The target is a bacterial corrinoid adenosyltransferase.

Target sequence: MFKIYTKQGDKGLTGLADGSRISKDDPAIELVGALDELNASFGVARVFTHTWLEPVSKMPRATLESILIALQDDLFYLGALCARGRFQRGFDITQRIEYWEKVIDGIEAQLTPLRHFILPGGSRVAALIHVSRAVCRRTERLAVHIQKQQPDVFPKGVVPFLNRLSDLLFVLARWVNKIRRVPDVEWPLV

Starting minibinder: MSLKEIREILKKIRSGLSEGEIEKIVRLSGGKLSRKDVVKKVRDALVLAKIANMIQAEKVKDDPEENKLAKEIEKEIEEIYDIVKALE

A model of the two together, with the target as the first chain:
């Protein structure tokens, strides 16, 4: 019988995807943990897209769900890449960044230009996406820190991917409010 | 992308959506694509097609003929999405 717990983690050690064990305070482990948190936050958002059954047309809701699933897939591969695991190939981070840029452009084309800053909020799902964006921005800062410490080994594309993901989440939250017919919460000019 | 271009993309996607056609694509890729990779590529393409259709539908909302086409395309996307979900 396989136990879900091994007690090795109780001593502050954890396993990497390549089978090595390092301290839990290692920056690579922190980055993987932050990516896991970000992934989980998309899972929460997906649950709430199903639970909040207002008369939103099924096509925008299905589109949002597909985007969140694809983001979770990408974050799984990104986490494996950052952990130096054997997990890949079929994950081209440059190609994924380009894909998400197309999605951003398409979503942004449906939005009115902003005149003011926006408070994170609006509908329940938009609020959750804003939380995800805050986690994403913190994760990016951690990735930047690690990249500076280990420039020759840290995978290229991780920082650009997280930066682009932050952009995507911003426009996605606005889009969710639009399709839910809930206005964005604007920050007054003064 | 025009509504006609969106429809042509959807026709190509639908024609390849069977286990036999997916397995053929996987085999012809020479191991570069798994079955899961093929299904993911279709899902990604459907996201873009849906966004493009929503953009075009808004642009042509006052043209009855084009608006009807946009709604037909929306239904076709929904049908393909259900097929993709069943393959996942």
């Amino acid at each position: 019988m396989f136990k879900i717990y091994t007690k090795q983690g109780d001593k502050g050690l954890t396993g990497l995807a390549d089978g090595s064990r390092i301290s839990k305070d290692d920056p690579a482990i922190e980055l993987v943990g932050a990516l896991d948190e970000l992934n989980a936050s998309f899972g929460v958002a997906r649950v709430f897209t199903h639970t909040w059954l207002e008369p939103v047309s099924k096509m925008p809701r299905a589109t949002l769900e597909s985007i969140l699933i694809a983001l979770q897939d990408d974050l799984f591969y990104l986490g494996a890449l950052c952990a130096r695991g054997r997990f890949q190939r079929g994950f081209d981070i440059t190609q994924r960044i380009e894909y998400w840029e197309k999605v951003i452009d398409g979503i942004e084309a449906q939005l009115t230009p902003l005149r003011h800053f926006i408070l994170p909020g609006g509908s329940r799902v938009a609020a959750l996406i804003h939380v995800s964006r805050a986690v994403c921005r913190r994760t990016e800062r951690l990735a930047v820190h690690i990249q500076k410490q280990q420039p020759d080994v840290f995978p290229k594309g991780v920082v650009p991917f997280l930066n682009r993901l932050s952009d995507l989440l911003f426009v996605l939250a606005r889009w969710v409010n639009k399709i839910r017919r809930v206005p964005d919460v604007e920050w007054p000019l003064v | 992308m025009s509504l006609k271009e969106i429809r042509e993309i959807l026709k190509k996607i639908r024609s390849g959506l069977s286990e036999g056609e997916i397995e053929k694509i996987v085999r012809l890729s020479g191991g570069k694509l798994s079955r899961k990779d093929v299904v993911k590529k279709v899902r990604d393409a459907l996201v873009l097609a849906k966004i493009a259709n929503m953009i075009q539908a808004e642009k042509v909302k006052d043209d009855p003929e084009e608006n009807k086409l946009a709604k037909e395309i929306e239904k076709e996307i929904e049908e393909i999405y259900d097929i993709v979900k069943a393959l996942e």

Every structure and every effect on binding described here is computed, and none has been measured.

Asp44→Ala, in helix 3 of the binder, is predicted to weaken binding severely. The aspartate forms a salt bridge with the target's Arg96 and lies against Tyr99, with a backbone hydrogen bond there as well. With alanine, the binder cannot be placed reliably. A methyl group has no way to pair with arginine, so the missing charge is a likely cause.

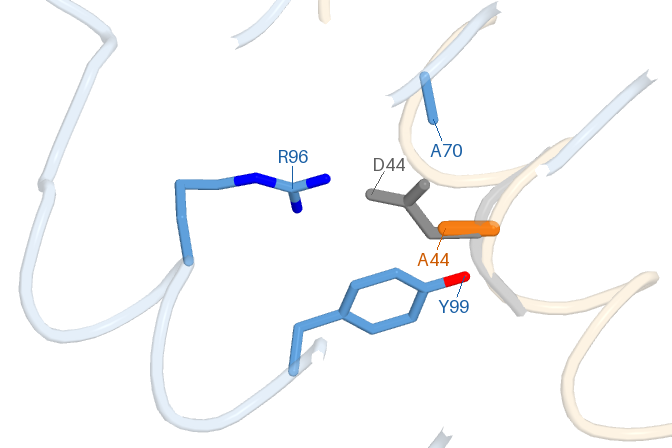
Asp44→Ala laid onto the parent's pose near Arg96 and Tyr99, with the old side chain gray, the new one orange and target residues blue. Only one of the repeated predictions is pictured each time, with dashes for its possible hydrogen bonds; the text follows the consensus of the predictions, so the two can differ.

With Ile51→Tyr, also in helix 3, the modelled interface deteriorates sharply and no dependable binding mode emerges. Isoleucine sits against the target's Val103 and Gly106. Since glycine has no side chain, a partner helix can come very close there, and a long, rigid phenol probably does not fit that spacing.

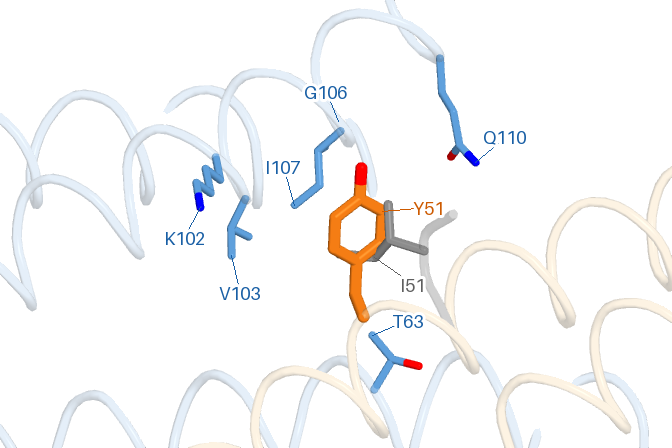
Ile51→Tyr with the target's Val103, Gly106 and their neighbors.

Arg43→Lys is predicted to weaken binding greatly. This helix 3 arginine lies across the target's Ser66 and Ala70 and makes a salt bridge with Asp73. Lysine keeps the charge, yet its placement on the target is uncertain. That suggests a need for arginine's reach or its flat guanidinium group, which can offer a carboxylate paired hydrogen bonds.

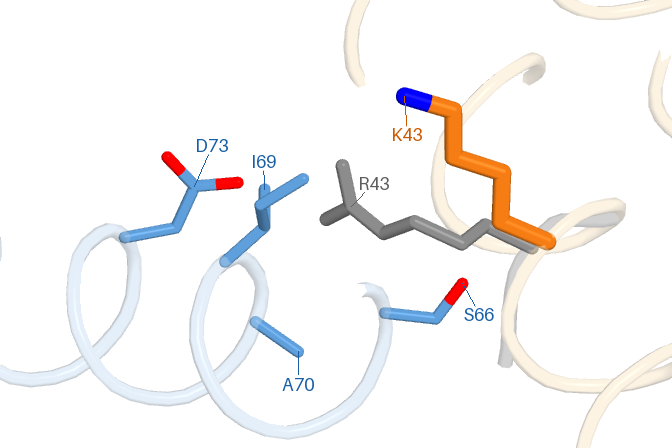
Arg43→Lys overlaid on the parent's pose beside the target's Ser66, Ala70 and Asp73.

The modelled interface deteriorates badly with Lys41→Met in helix 3, leaving no trustworthy arrangement of the two chains. Lys41 has no consistent contact with the target, so the contacts do not explain this result.

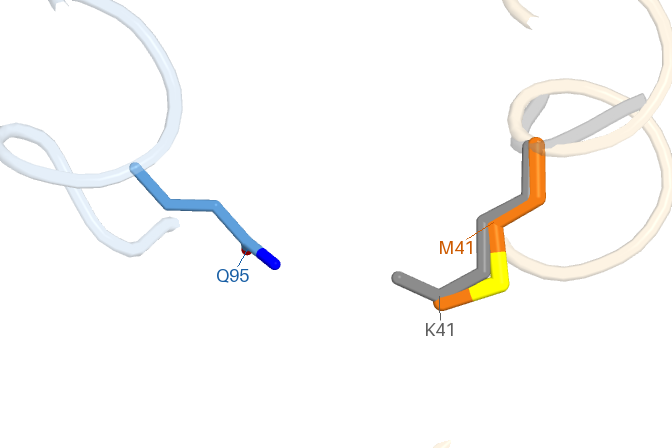
Lys41→Met superimposed on the parent's pose, with the target's Gln95.

Arg43→Gly is predicted to weaken binding by a wide margin, and the model fails to settle on a complex. Glycine removes the side chain that covers the target's Ser66 and Ala70 and pairs with Asp73. Its flexibility may also loosen helix 3, although the lysine variant suggests that losing arginine's particular geometry is enough.

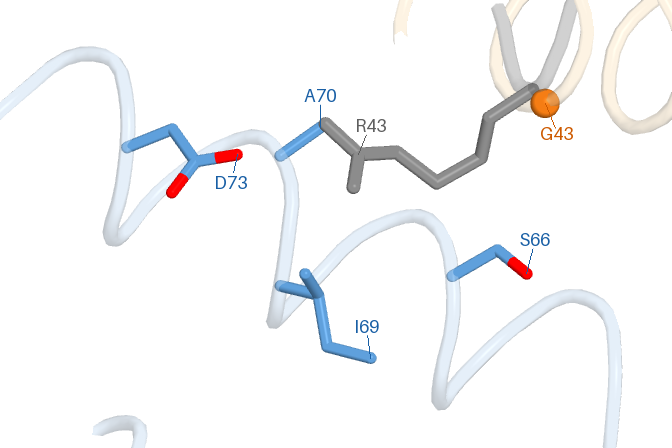
Arg43→Gly set on the parent's pose near the target's Ser66, Ala70 and Asp73.

Tyr81→Glu, in the binder's helix 4, makes the modelled interface deteriorate steeply. The tyrosine ring rests on the target's Ala62, while the glutamate variant has no convincing docked position. Glutamate gives up that broad packing surface and would bring a negative charge near the target's Glu65, both plausible costs.

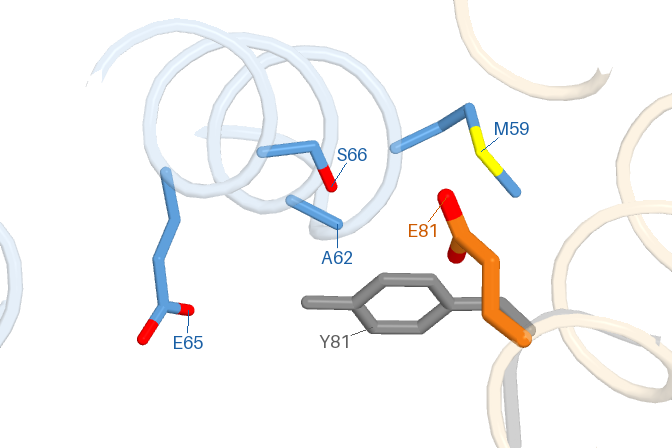
Tyr81→Glu laid onto the parent's pose, with the target's Met59, Ala62, Glu65 and Ser66.

Val42→Leu is predicted to strengthen binding. Neither residue at this helix 3 position touches the target consistently, so the contacts give no explanation. Leucine favors helices more than the β-branched valine does, and it might steady the binder or fill its core better. This variant becomes the parent sequence.

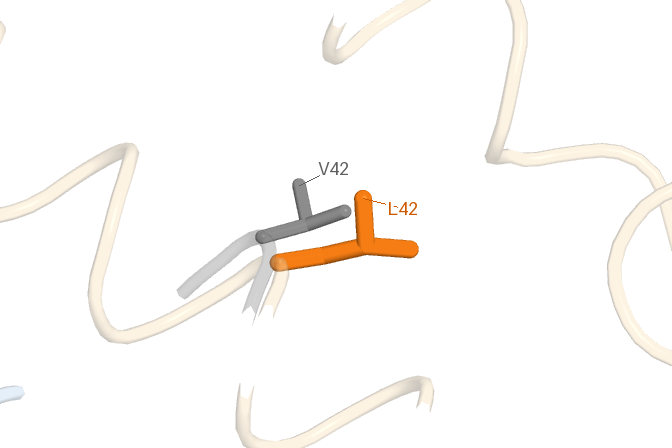
Val42→Leu, with no target residue close enough to be drawn.

The modelled interface improves with Glu88→Trp, at the binder's C-terminus. Glutamate has no lasting contact, and tryptophan just grazes the target's Ile69. Elsewhere, the binder's Lys40 gains a salt bridge with the target's Asp73, while its Arg43 comes close to the like-charged Arg96 of the target. So light a touch on Ile69 may not account for the gain, and a small adjustment in how the binder sits could contribute. Trp88 joins Leu42 in the parent sequence.

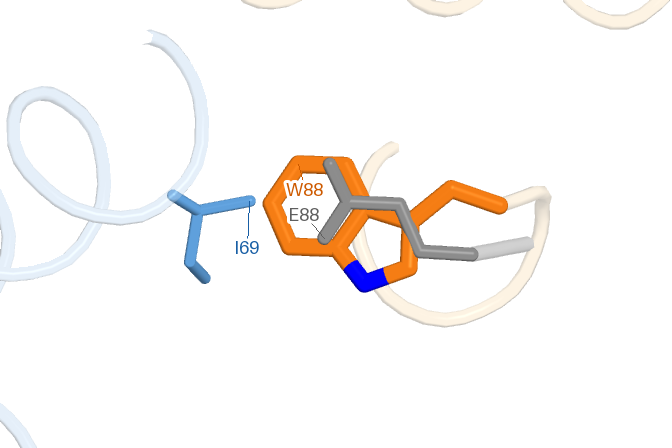
Glu88→Trp next to the target's Ile69.

Arg43→Glu is predicted to weaken binding drastically. In the parent, arginine contacts the target's Ala70 and pairs with Asp73, despite the nearby Arg96. Glutamate instead hydrogen-bonds to Ser66, and the binder shifts. Hydrogen bonds from the binder's Gly31 backbone, Lys40 and Tyr81 to the target's Arg89, Tyr77 and Glu65, respectively, disappear. Pairing with Asp73 apparently matters more than relieving repulsion from Arg96, and neither lysine, glycine nor glutamate stands in for arginine.

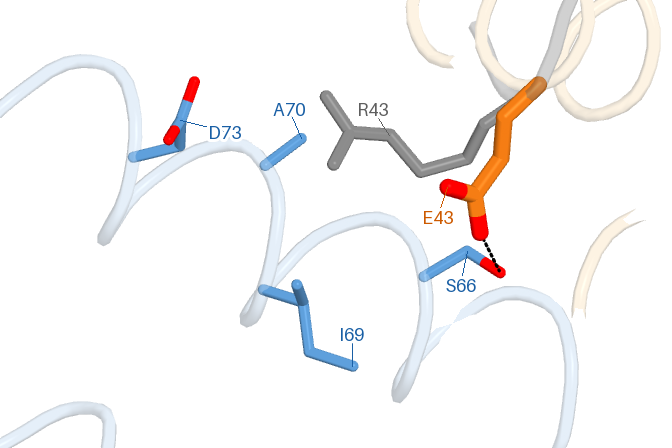
Arg43→Glu among the target's Ser66, Ile69, Ala70 and Asp73.

With Tyr81→Phe, the modelled interface deteriorates markedly and the binder's position becomes unclear. In the current parent, tyrosine both rests on the target's Ala62 and hydrogen-bonds to Glu65. Phenylalanine keeps the ring and lacks only the hydroxyl, which points to that polar group as important beside the carboxylate.

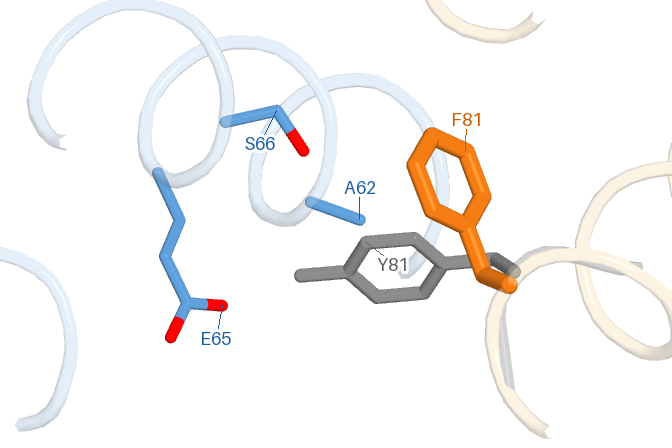
Tyr81→Phe overlaid on the parent's pose beside the target's Ala62, Glu65 and Ser66.

Tyr81→Arg is predicted to weaken binding heavily, with no reliable complex. Arginine could in principle pair with the target's Glu65, but its flexible chain is a poor copy of a ring lying on Ala62. Together, the glutamate, phenylalanine and arginine variants suggest that this spot needs both the ring and its hydroxyl.

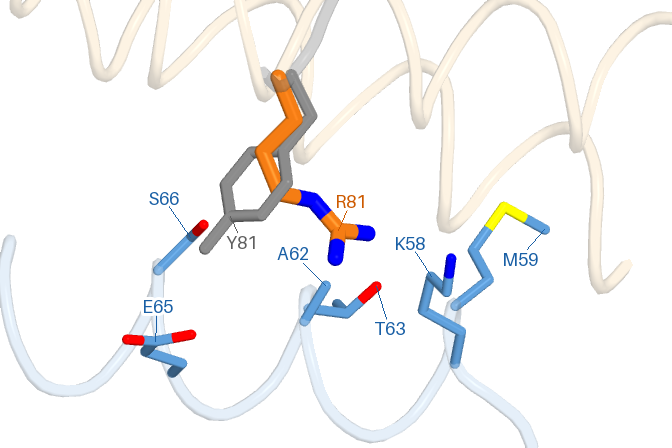
Tyr81→Arg set on the parent's pose, with the target's Lys58, Ala62, Glu65 and neighbors.

For Glu74→Lys in helix 4, the modelled interface deteriorates severely, and no well-defined docking remains. The glutamate lies against the target's Met59. Lysine could offer similar nonpolar contact, so packing alone does not explain the loss. The reversed charge may be unwelcome near the target's Lys58, or may disturb the binder's own charge pairs.

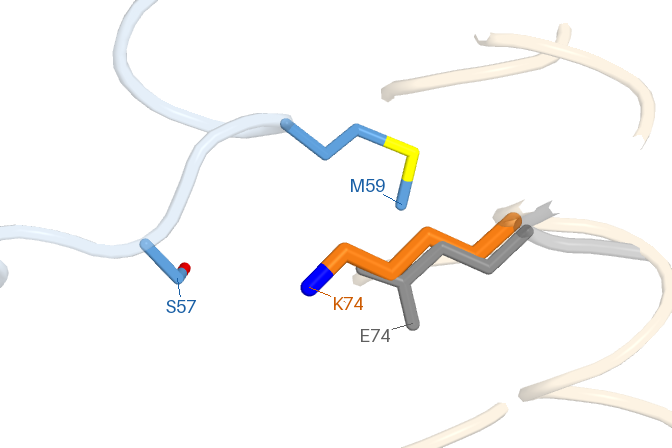
Glu74→Lys superimposed on the parent's pose near the target's Ser57 and Met59.

Leu48→Ala is predicted to weaken binding considerably. From helix 3, leucine fits against the target's Tyr99, Lys102 and Val103, where a ring, the hydrocarbon stretch of a lysine and a branched side chain form a largely nonpolar patch. The alanine variant cannot be positioned with any certainty, presumably because it is too short to cover that patch.

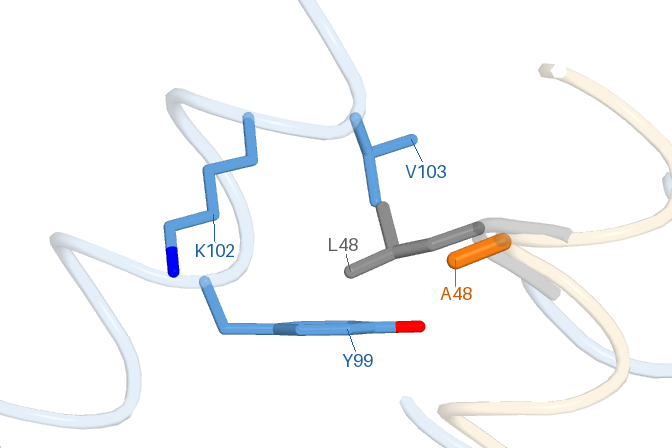
Leu48→Ala laid onto the parent's pose, with the target's Tyr99, Lys102 and Val103.

Ile55→Pro leaves predicted binding essentially unchanged. Isoleucine touches the target's Gly106 and Gln110, and proline keeps only Gln110. The binder's Ile51 gains a backbone hydrogen bond to Gln110, while its Ile51 and Met54 lose the target's Thr63 and its Tyr81 loses the hydrogen bond to Glu65. Proline usually disrupts helices, but may be tolerated this late in helix 3. The result also hints that the Glu65 bond is not the whole reason tyrosine suits position 81. The parent sequence keeps Ile55.

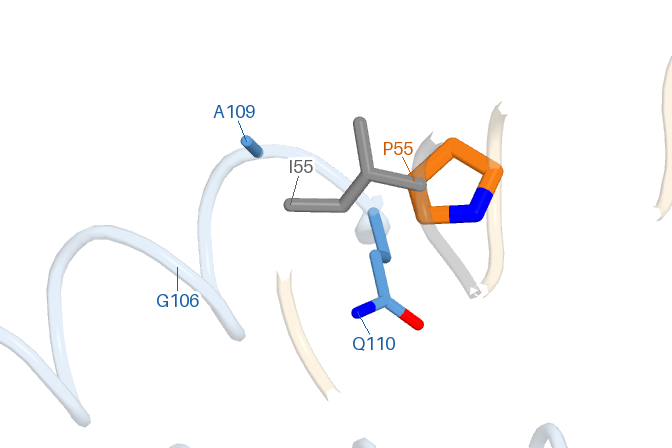
Ile55→Pro beside the target's Gly106, Ala109 and Gln110.

The modelled interface deteriorates greatly with Ile51→Trp. In the parent, isoleucine contacts the target's Thr63, Val103 and Gly106. Tryptophan keeps Thr63 and Gly106, leaves Val103, and reaches Ile107, Gln110 and Trp175. Meanwhile, the binder's Met54 loses the target's Pro60 and Thr63, and its Ile55 trades Gly106 for Ala109. As with tyrosine, the side chain seems too bulky: it reaches further itself but appears to displace its neighbors.

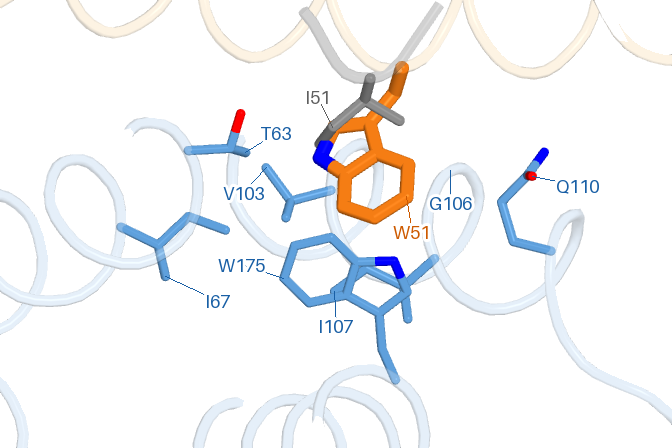
Ile51→Trp surrounded by the target's Thr63, Val103, Gly106, Ile107, Gln110 and Trp175.

Val47→Ala is predicted to weaken binding sharply. This helix 3 valine nestles against the target's Ser66 and Ile67. The variant adopts a different binding mode altogether, with alanine touching Gln110. Valine's branched side chain probably helps hold the helix in register, and a lone methyl group seems insufficient.

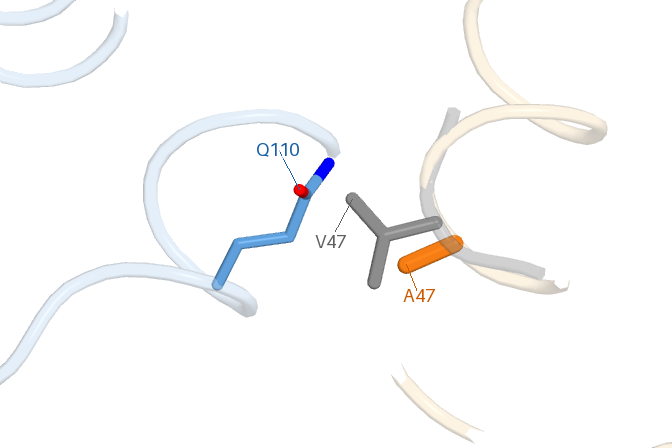
Val47→Ala with the target's Gln110, showing the old binder laid onto the new pose.

With Lys50→Met in helix 3, the modelled interface improves greatly. Lysine lies along the target's Met59 and Thr63 and hydrogen-bonds to Ser66. Methionine keeps Met59 and Thr63, gives up the hydrogen bond and adds Ala62, while the binder's Ile51 loses touch with Thr63. The likely reason for the gain is that this patch is mostly nonpolar. Methionine offers similar length and flexibility without the cost of partly burying a charge. Met50 is carried into the parent sequence.

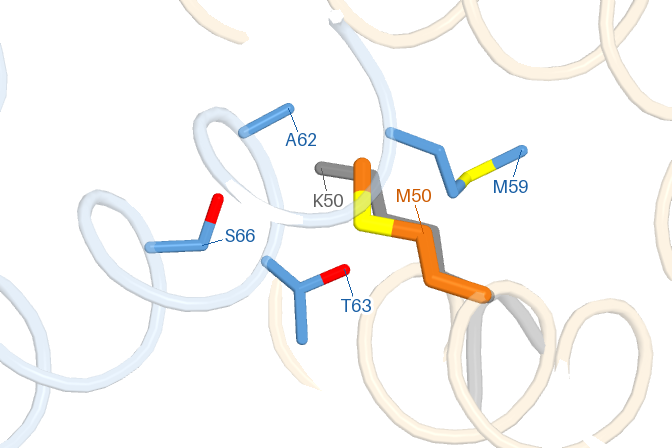
Lys50→Met against the target's Met59, Ala62, Thr63 and Ser66.

Predicted binding stays about the same with Lys4→Glu. Neither side chain at this helix 1 position makes regular contact with the target, which fits its tolerance of a charge reversal. A hydrogen bond appears between the binder's Asp37 and the target's Tyr77 without evident benefit, and the parent sequence retains Lys4.

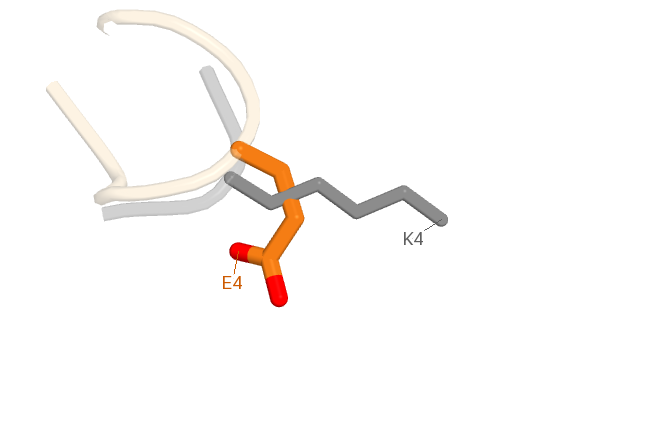
Lys4→Glu, with no target residue near enough to appear.

The best design overall is Val42→Leu/Lys50→Met/Glu88→Trp. It is predicted to bind far more strongly than the starting minibinder, and its interface is modelled with confidence.

Final sequence: MSLKEIREILKKIRSGLSEGEIEKIVRLSGGKLSRKDVVKKLRDALVLAMIANMIQAEKVKDDPEENKLAKEIEKEIEEIYDIVKALW

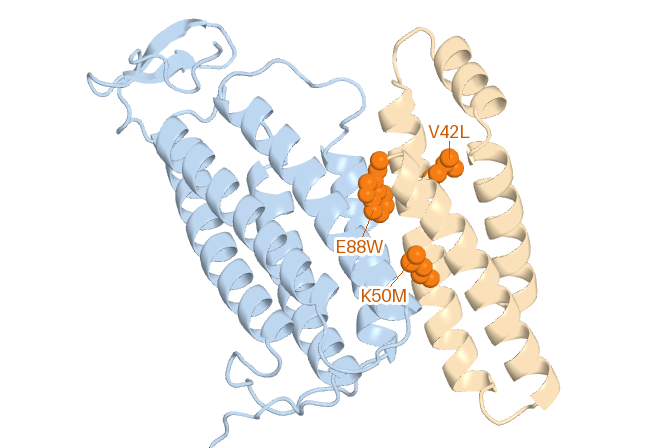
The whole final complex, with the target pale blue, the binder pale orange and the side chains that differ from the start as orange spheres.

Against this target, the predictions favor a binder whose helix 3 presents closely fitted aliphatic side chains. That means valine at 47 against the target's Ser66 and Ile67, leucine at 48 on Tyr99, Lys102 and Val103, and isoleucine at 51 on Val103, Gly106 and Ile107. At 50, they prefer methionine to lysine over the target's Met59, Ala62 and Thr63, the largest single gain. The binder's Met54 extends this surface to the target's Pro60 and Trp175, though it is not itself varied.

Around that core, the predictions favor specific polar partners: binder Arg43 for the target's Asp73, Asp44 for Arg96, and Tyr81 for Ala62 and Glu65. They also favor keeping Glu74, which in the final model touches the target's Met59 and hydrogen-bonds to Ser57. Untested salt bridges from the binder's Lys40, Asp82 and Lys85 reach the target's Asp73, Lys58 and Glu65, respectively. Tryptophan at 88, which ends up against the target's Ser66 and Ile69, and leucine at 42, which has no steady target contact, both help for less certain reasons.

The predictions argue against aromatic bulk at binder position 51, trimming 44, 47 or 48 to alanine, and reversing the charge at 43 or 74. Even the conservative Arg43→Lys and Tyr81→Phe fare poorly. Positions 4 and 55 tolerate the substitutions tried, but Lys41→Met shows that a residue without a steady target contact is not always free to change.